Biochemist: Which surface of the target, a PilZ domain-containing protein from a Nitrospirota bacterium, does this nanobody cover?

Structural biologist: Mostly a face of strands and the adjoining loops, where aromatic side chains and prolines lie beside charged residues. Every structure and binding outcome here is a computer prediction, and none is a measurement.

Biochemist: The target sequence is: MREELRSTSAEEEALMDLRKIPRIRVHFRSFFSTSHQDGEGAVTDLSTKGCKIVSDRLVQPNTELEVWFFLPDHDRPLKVQLAEVRWTWGRDFGLEFLTMRSEDRDRIGQVLQDQEIGPRV

The starting nanobody is: QVQLQESGGGLVQAGGSLRLSCAASGSISSFNFMGWYRQAPGKLRELVAAITRGGRTEYADSVKGRFTISRDNAKNTVYLQMNSLKAEDTAVYYCNALWYSRGGAADYWGQGTQVTVSS

Here is the predicted structure of the unmutated complex.
Amino acid sequence: MREELRSTSAEEEALMDLRKIPRIRVHFRSFFSTSHQDGEGAVTDLSTKGCKIVSDRLVQPNTELEVWFFLPDHDRPLKVQLAEVRWTWGRDFGLEFLTMRSEDRDRIGQVLQDQEIGPRV
Amino acid sequence: QVQLQESGGGLVQAGGSLRLSCAASGSISSFNFMGWYRQAPGKLRELVAAITRGGRTEYADSVKGRFTISRDNAKNTVYLQMNSLKAEDTAVYYCNALWYSRGGAADYWGQGTQVTVSS
Repeated sequence: MREELRSTSAEEEALMDLRKIPRIRVHFRSFFSTSHQDGEGAVTDLSTKGCKIVSDRLVQPNTELEVWFFLPDHDRPLKVQLAEVRWTWGRDFGLEFLTMRSEDRDRIGQVLQDQEIGPRV
Repeated sequence: QVQLQESGGGLVQAGGSLRLSCAASGSISSFNFMGWYRQAPGKLRELVAAITRGGRTEYADSVKGRFTISRDNAKNTVYLQMNSLKAEDTAVYYCNALWYSRGGAADYWGQGTQVTVSS
């Protein structure tokens, strides 16, 4: 949200949070499996609803896959049971998460908060 | 079970060198990735270097040209040669190993070894 320091509450304050799912620049490893192939890549952009992956493996739009994240909270790998490729560009592709446990979505939310703010001492 | 044991940390003067080692023991004989992260007080843990089973390496920009990662697959061990050390390299260094295959994934960490670079 791009709120000004001395802006009043009348500015486009709250309207941004409904139309803008936070996507944070990240860098961590992933492993994904489709019906045809397995691959690994780097997750470079993450939200609670999706991510961008850079990989040497080419995928097609509308491909369904499962993906494991090795998250920067340094805990157990997180599985997204079902995701779908929404777009591709060169070695990059974007995923939408379709099936994921609510606890895992909450965990992704916490990771995003920690990455944006940084660790508290 | 898998255990990662780091060694080689310590106190060194700026411009000096250290070599970190991390030996993996237990039920997994080969990891897709092994590597090193570091964390200084008040900072996020950051990737320093990683190496794949096939030998492909990745380095943080801040260490390129000074640090070299290697692995000995027969010993299930990863090494970090750290040359031209600077004060900003002071941190706890953690060994990390990733295993994955269709149907499963695991992420293992050592307890960390302190590296302190004095001026």

Numbering runs sequentially along each chain, with no antibody scheme. Does the first candidate, A to T at position 106 of the binder, bind less well than the start?

Structural biologist: Yes, it is predicted to bind far less well. A106, in CDR3, only grazes the target's F70 and P77, and with threonine there the binder cannot be placed reliably. A branched side chain may disturb the loop, but such faint contacts don't establish the cause.

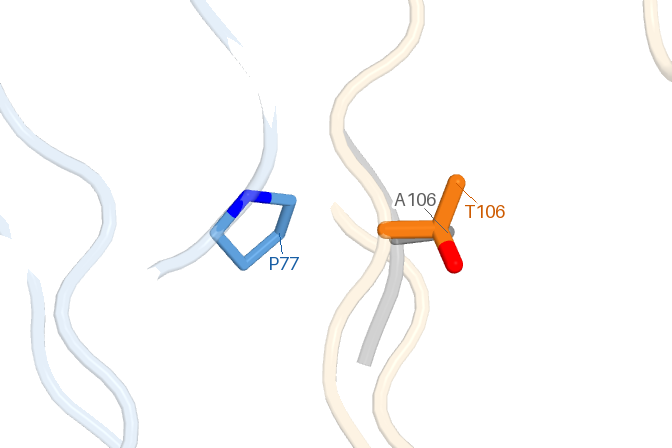
A to T at position 106, overlaid on the earlier pose, with the old side chain gray, the new one orange and target P77 blue. Here and below, any dashes link polar atoms that lie close in one sampled model; the text counts only contacts that most of the models share.

Biochemist: With L to F at position 98, would the binder hold on more firmly?

Structural biologist: No, far less firmly, by prediction. L98 in CDR3 rests against the target's R29 and F70, whereas the phenylalanine candidate has no dependable pose. The larger, rigid ring probably fits that space poorly.

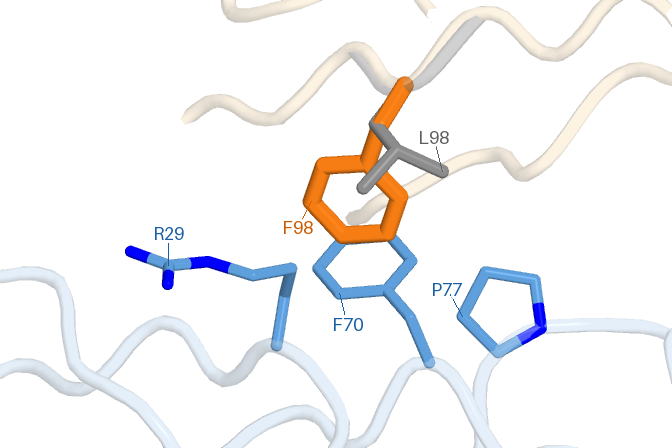
L to F at position 98, overlaid on the earlier pose, with target R29, F70 and P77.

Biochemist: Is L to E at position 98 beneficial, detrimental or neutral?

Structural biologist: Strongly detrimental to predicted binding. Glutamate could in principle pair with the target's R29, but no convincing complex emerges. It may be costly to replace leucine's nonpolar contact with a charge beside the target's F70.

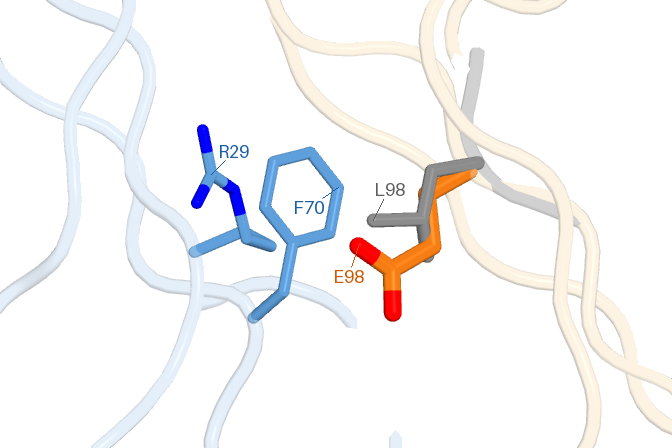
L to E at position 98, overlaid on the earlier pose, with target R29 and F70.

Biochemist: Does R to N at position 56 gain or lose affinity?

Structural biologist: It gains predicted affinity and becomes the running best. R56 in CDR2 forms a salt bridge with the target's E40, while asparagine makes no lasting contact. Elsewhere, the binder's framework residues Y37 and W109 settle against target P72, and its D107 leaves target F70. Those new contacts, or having less positive charge near target R29, may outweigh the lost bridge.

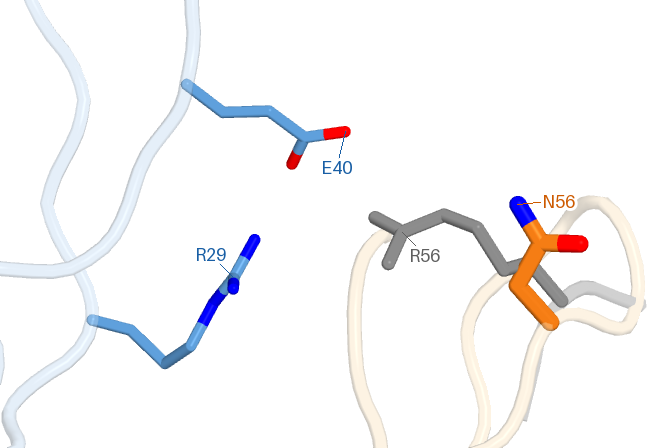
R to N at position 56, with target R29 and E40.

Biochemist: Does the candidate with Y to E at position 100 bind less well than the running best?

Structural biologist: Yes, far less well in the prediction. Y100 in CDR3 lies against the target's F31, E40 and F70 and hydrogen bonds to that E40. Glutamate leaves the pose uncertain, plausibly because it removes the aromatic packing and brings two acids together.

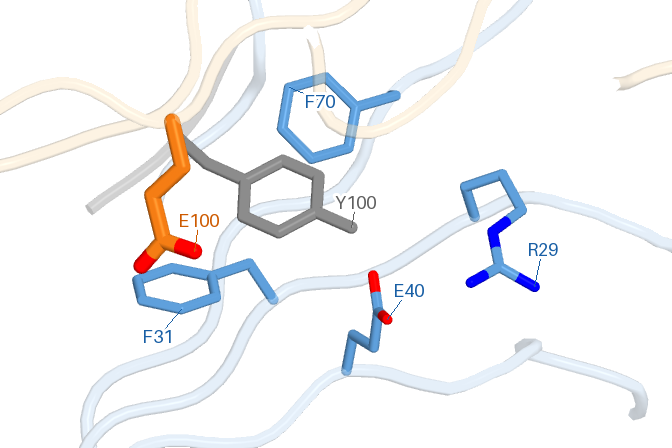
Y to E at position 100, overlaid on the earlier pose, with target R29, F31, E40 and F70.

Biochemist: Would L to H at position 98 give a firmer hold?

Structural biologist: No, the expected hold is much weaker, with no trustworthy pose. A flat, polar ring seems a poor substitute for leucine against the target's R29 and F70.

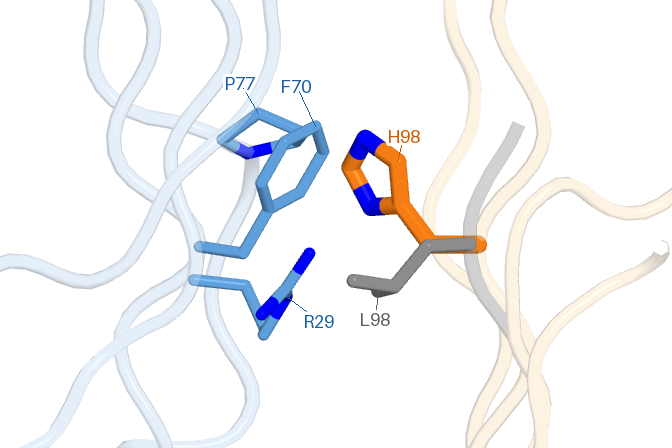
L to H at position 98, overlaid on the earlier pose, with target R29, F70 and P77.

Biochemist: Choose a label for E to Q at position 58: beneficial, detrimental or neutral.

Structural biologist: Detrimental, with a large predicted loss. E58 in CDR2 has a salt bridge to the target's R29 and a hydrogen bond to its H27. Glutamine keeps the size and can still hydrogen bond, yet the binder finds no settled position, which suggests that the charge matters.

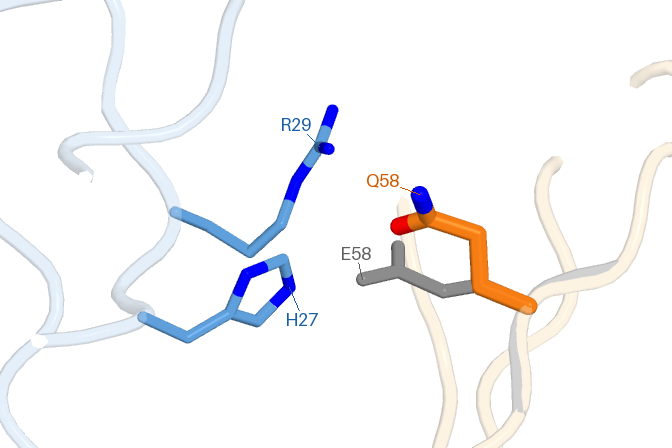
E to Q at position 58, overlaid on the earlier pose, with target H27 and R29.

Biochemist: Is affinity gained or lost with D to A at position 107?

Structural biologist: Gained, as computed, so this swap joins N56 in the running best. D107 in CDR3 leans on the target's P77, while alanine just brushes its F70, D75 and P77. The binder's W109 also trades packing against target H74 for a hydrogen bond to that residue's backbone. Removing an acid near target D75 may relieve repulsion.

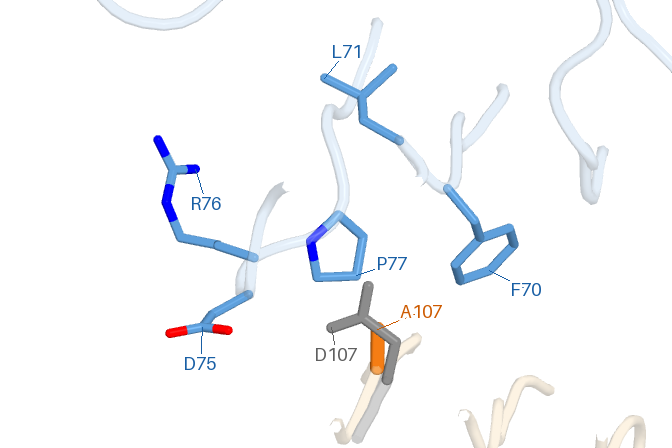
D to A at position 107, with target F70, D75 and P77.

Biochemist: Does L to D at position 98 weaken binding relative to the running best?

Structural biologist: Yes, predicted binding is weaker. Aspartate keeps contact with the target's F70 and even forms a salt bridge with its R29. Presumably that bridge doesn't repay the cost of stripping water from a charge and losing leucine's nonpolar surface.

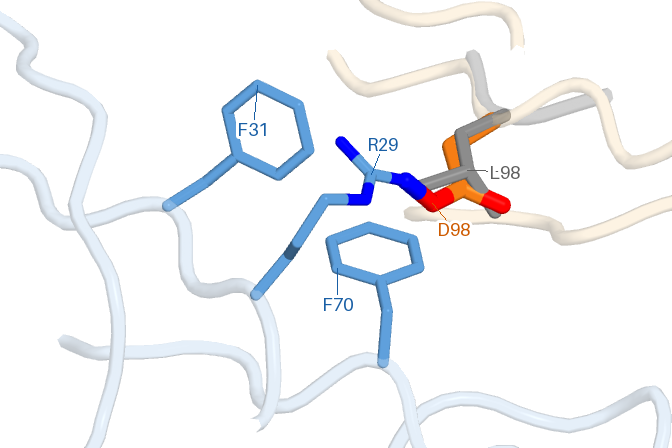
L to D at position 98, with target R29, F31 and F70.

Biochemist: Would the binder grip more firmly with Y to F at position 100?

Structural biologist: No, the modelled grip is far weaker. In the running best, Y100 nestles against the target's F31, E40 and F70 and hydrogen bonds to its R29 and E40. Phenylalanine lacks only the hydroxyl, yet yields no reliable complex, so that group appears important in this design.

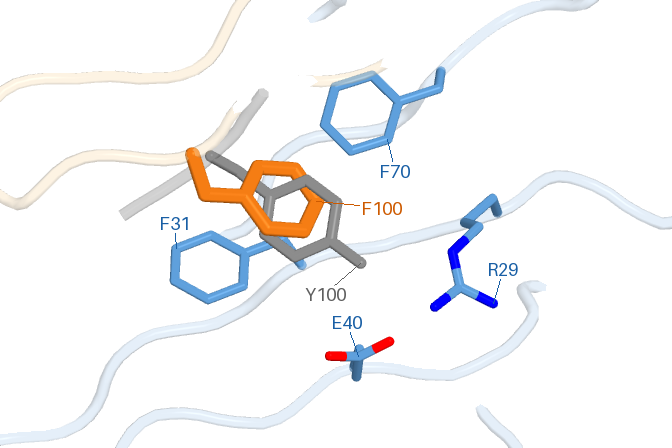
Y to F at position 100, overlaid on the earlier pose, with target R29, F31, E40 and F70.

Biochemist: Would you call F to E at position 33 beneficial, detrimental or neutral?

Structural biologist: Beneficial, with a large predicted gain, and it is carried forward with N56 and A107. F33 in CDR1 simply rests on the target's R29, whereas glutamate forms a salt bridge with it. The binder's R45 also gains contact with target P72, and its R102 with target S33, although its Y100 loses both the packing and the hydrogen bond with target E40. The new charge pair is the likeliest explanation.

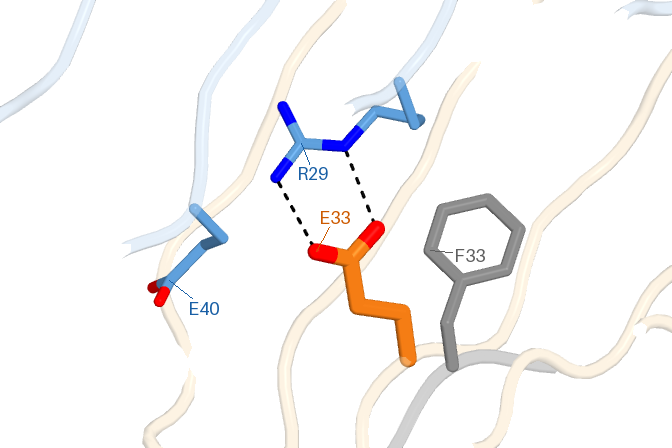
F to E at position 33, with target R29 and E40.

Biochemist: Does A to L at position 105 raise or lower affinity?

Structural biologist: It lowers predicted affinity sharply. A105 in CDR3 tucks its methyl group against the target's W68, F70 and P77. With leucine there is no credible pose, suggesting too little room for a larger side chain, however hydrophobic.

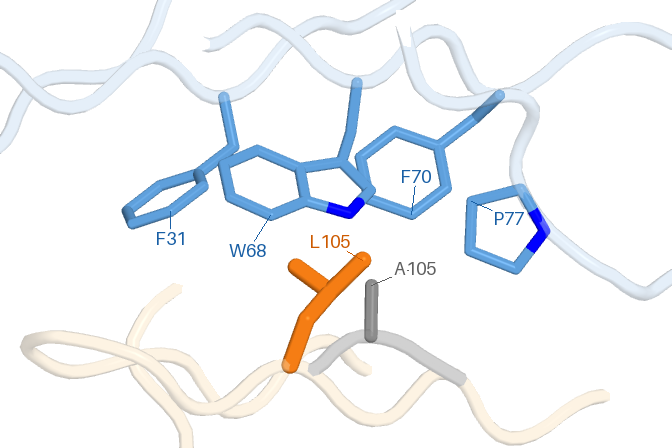
A to L at position 105, with target F31, W68, F70 and P77.

Biochemist: Does the candidate with E to W at position 33 bind less well than the running best?

Structural biologist: Yes, it is expected to bind less well. Tryptophan lies against the target's R29 but cannot form the salt bridge. The binder's Y100 regains hydrogen bonds to target R29 and E40, while its R45 loses target P72. The recovered bonds apparently don't make up for the missing charge pair.

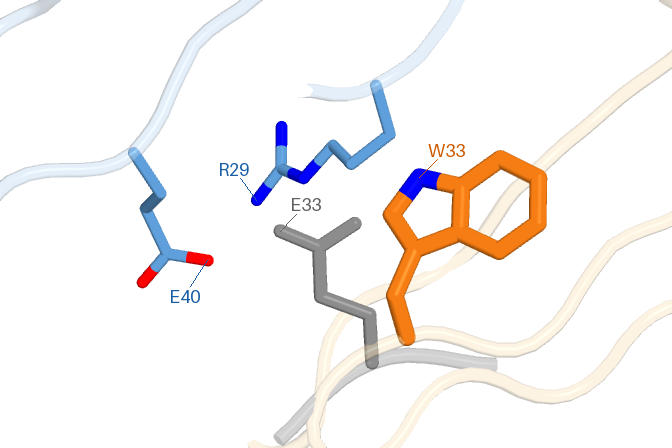
E to W at position 33, with target R29 and E40.

Biochemist: Would E to H at position 33 tighten the hold?

Structural biologist: No, the computed hold is much looser. Histidine touches the target's R29 and hydrogen bonds to it, and the binder's Y100 recovers target E40, but the binder's L47 and R102 lose target H27 and S33, respectively. A mostly neutral hydrogen bonding partner seems unable to stand in for an acid here.

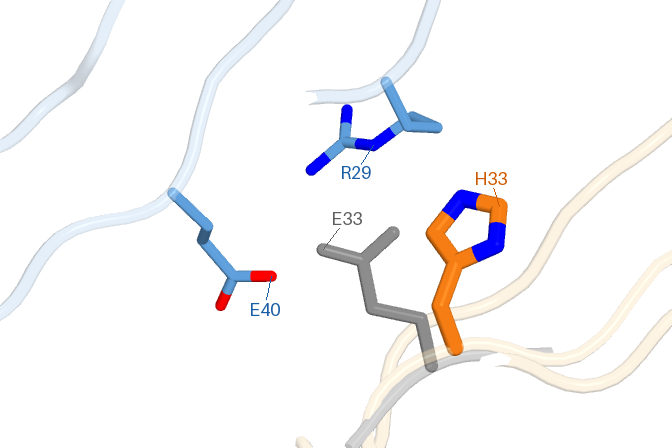
E to H at position 33, with target R29 and E40.

Biochemist: Which label fits Y to R at position 59: beneficial, detrimental or neutral?

Structural biologist: Neutral in the prediction, so the running best keeps tyrosine. Either side chain at this CDR2 position only skims the target's H27, which probably explains why such different chemistry matters so little.

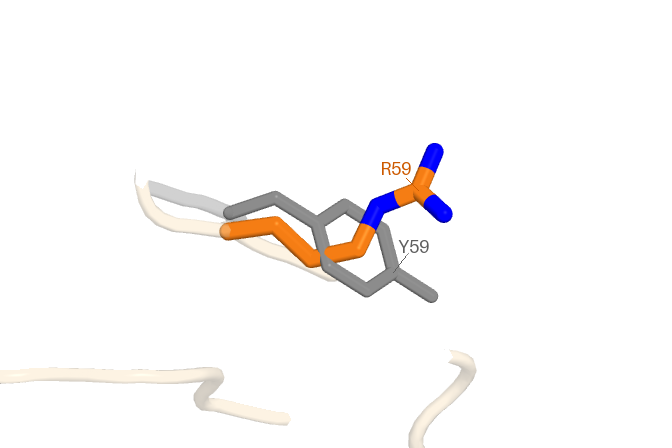
Y to R at position 59, with no target residue near enough to be drawn.

Biochemist: Does the binder gain or lose affinity with R to Q at position 102?

Structural biologist: It loses predicted affinity. R102 in CDR3 contacts the target's S33, forms a salt bridge with its D38 and hydrogen bonds to the backbone of its T34. Glutamine makes only glancing contact with target F31, S33, D38 and E66, and the pose shifts. Arginine's reach and charge probably help fix the binder's orientation.

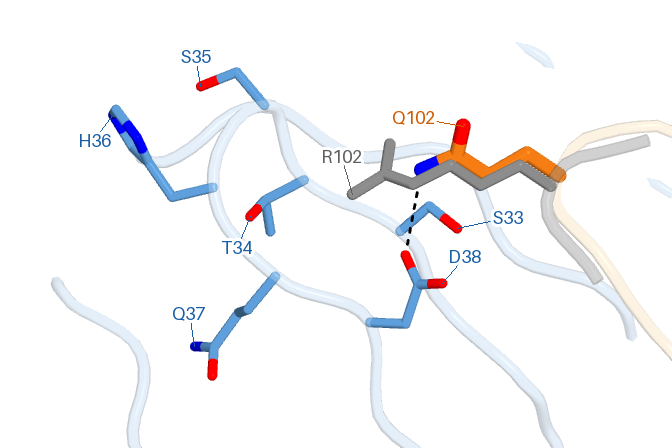
R to Q at position 102, with target S33 through D38.

Biochemist: Is binding poorer with L to V at position 98?

Structural biologist: Yes, far poorer as modelled. Valine still meets the target's F70 but no longer its R29. Being hydrophobic appears insufficient, and since larger, polar and charged replacements also lose, leucine's particular length and shape seem to count.

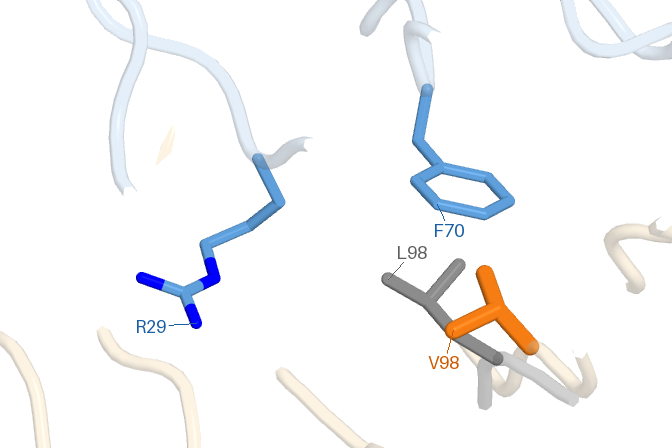
L to V at position 98, with target R29 and F70.

Biochemist: With A to V at position 105, would the binder hold more firmly?

Structural biologist: No, the prediction is a far weaker hold. Valine keeps the target's W68, F70 and P77 and adds its F31. The binder's E33 and Y100 also gain packing against target R29 and E40, respectively, while its R102 loses target S33. The contacts alone don't explain so large a loss, though crowding would fit both this result and the one for leucine.

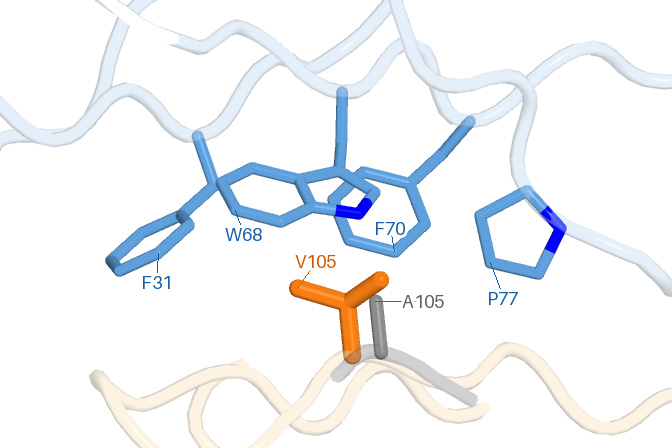
A to V at position 105, with target F31, W68, F70 and P77.

Biochemist: Is T to I at position 52 beneficial, detrimental or neutral?

Structural biologist: Neutral for predicted binding, so threonine stays. T52 in CDR2 scarcely reaches the target's R29 and E40, while isoleucine sits against both. Extra nonpolar contact with these charged residues seems to bring little.

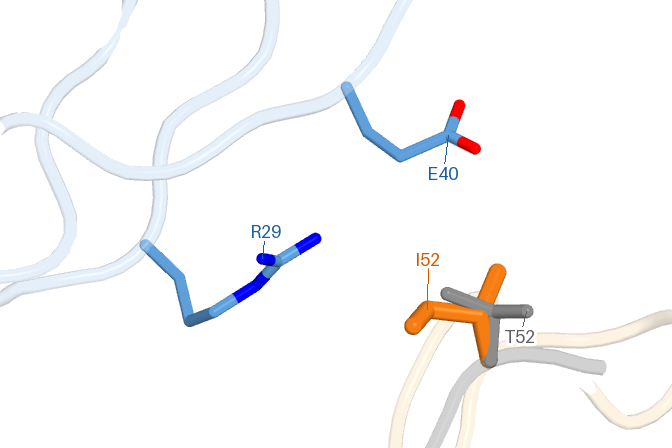
T to I at position 52, with target R29 and E40.

Biochemist: Which design is best overall?

Structural biologist: The one combining F to E at position 33, R to N at position 56 and D to A at position 107. It is predicted to bind far better than the start, and its interface is modelled with confidence.

Its sequence is: QVQLQESGGGLVQAGGSLRLSCAASGSISSFNEMGWYRQAPGKLRELVAAITRGGNTEYADSVKGRFTISRDNAKNTVYLQMNSLKAEDTAVYYCNALWYSRGGAAAYWGQGTQVTVSS

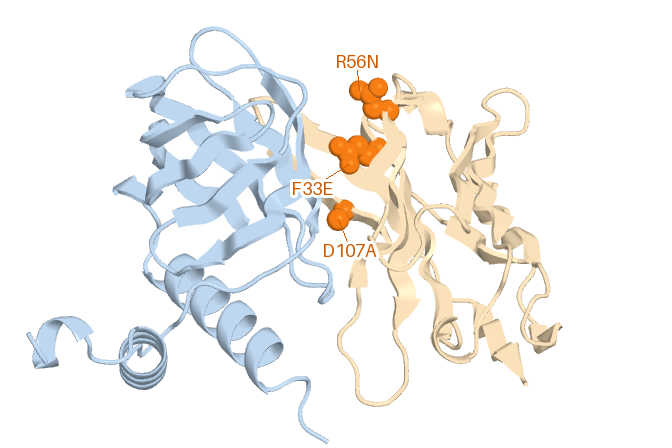
The whole final complex, with the target pale blue, the binder pale orange and the side chains that differ from the start as orange spheres.

Biochemist: So what does this target want from a binder?

Structural biologist: The predictions favor matched charges around a closely fitted nonpolar center. On the binder, that means glutamate at 33 to pair with target R29, and arginine at 102 to reach target D38 and the backbone of target T34. They also favor glutamate over glutamine at 58, although in the final complex its partner is target H27, without the earlier salt bridge.

Around the target's F70, they favor leucine at binder position 98, tyrosine at 100 and a small alanine at 105. The binder's framework extends the interface, with Y37, R45 and W109 on target P72, L47 on target H27, and L44 on target D114, Q115 and P119, though no swap tests those positions.

Biochemist: And what should a binder avoid?

Structural biologist: The predictions disfavor extra bulk at 105, threonine at 106, an aromatic ring in place of the acid at 33, and every replacement tried at 98 and 100. They prefer smaller, uncharged residues to arginine at 56 and aspartate at 107, and are indifferent to the swaps at 52 and 59. An added contact or salt bridge isn't enough by itself, and seems to improve predicted binding only where the side chain also suits its surroundings.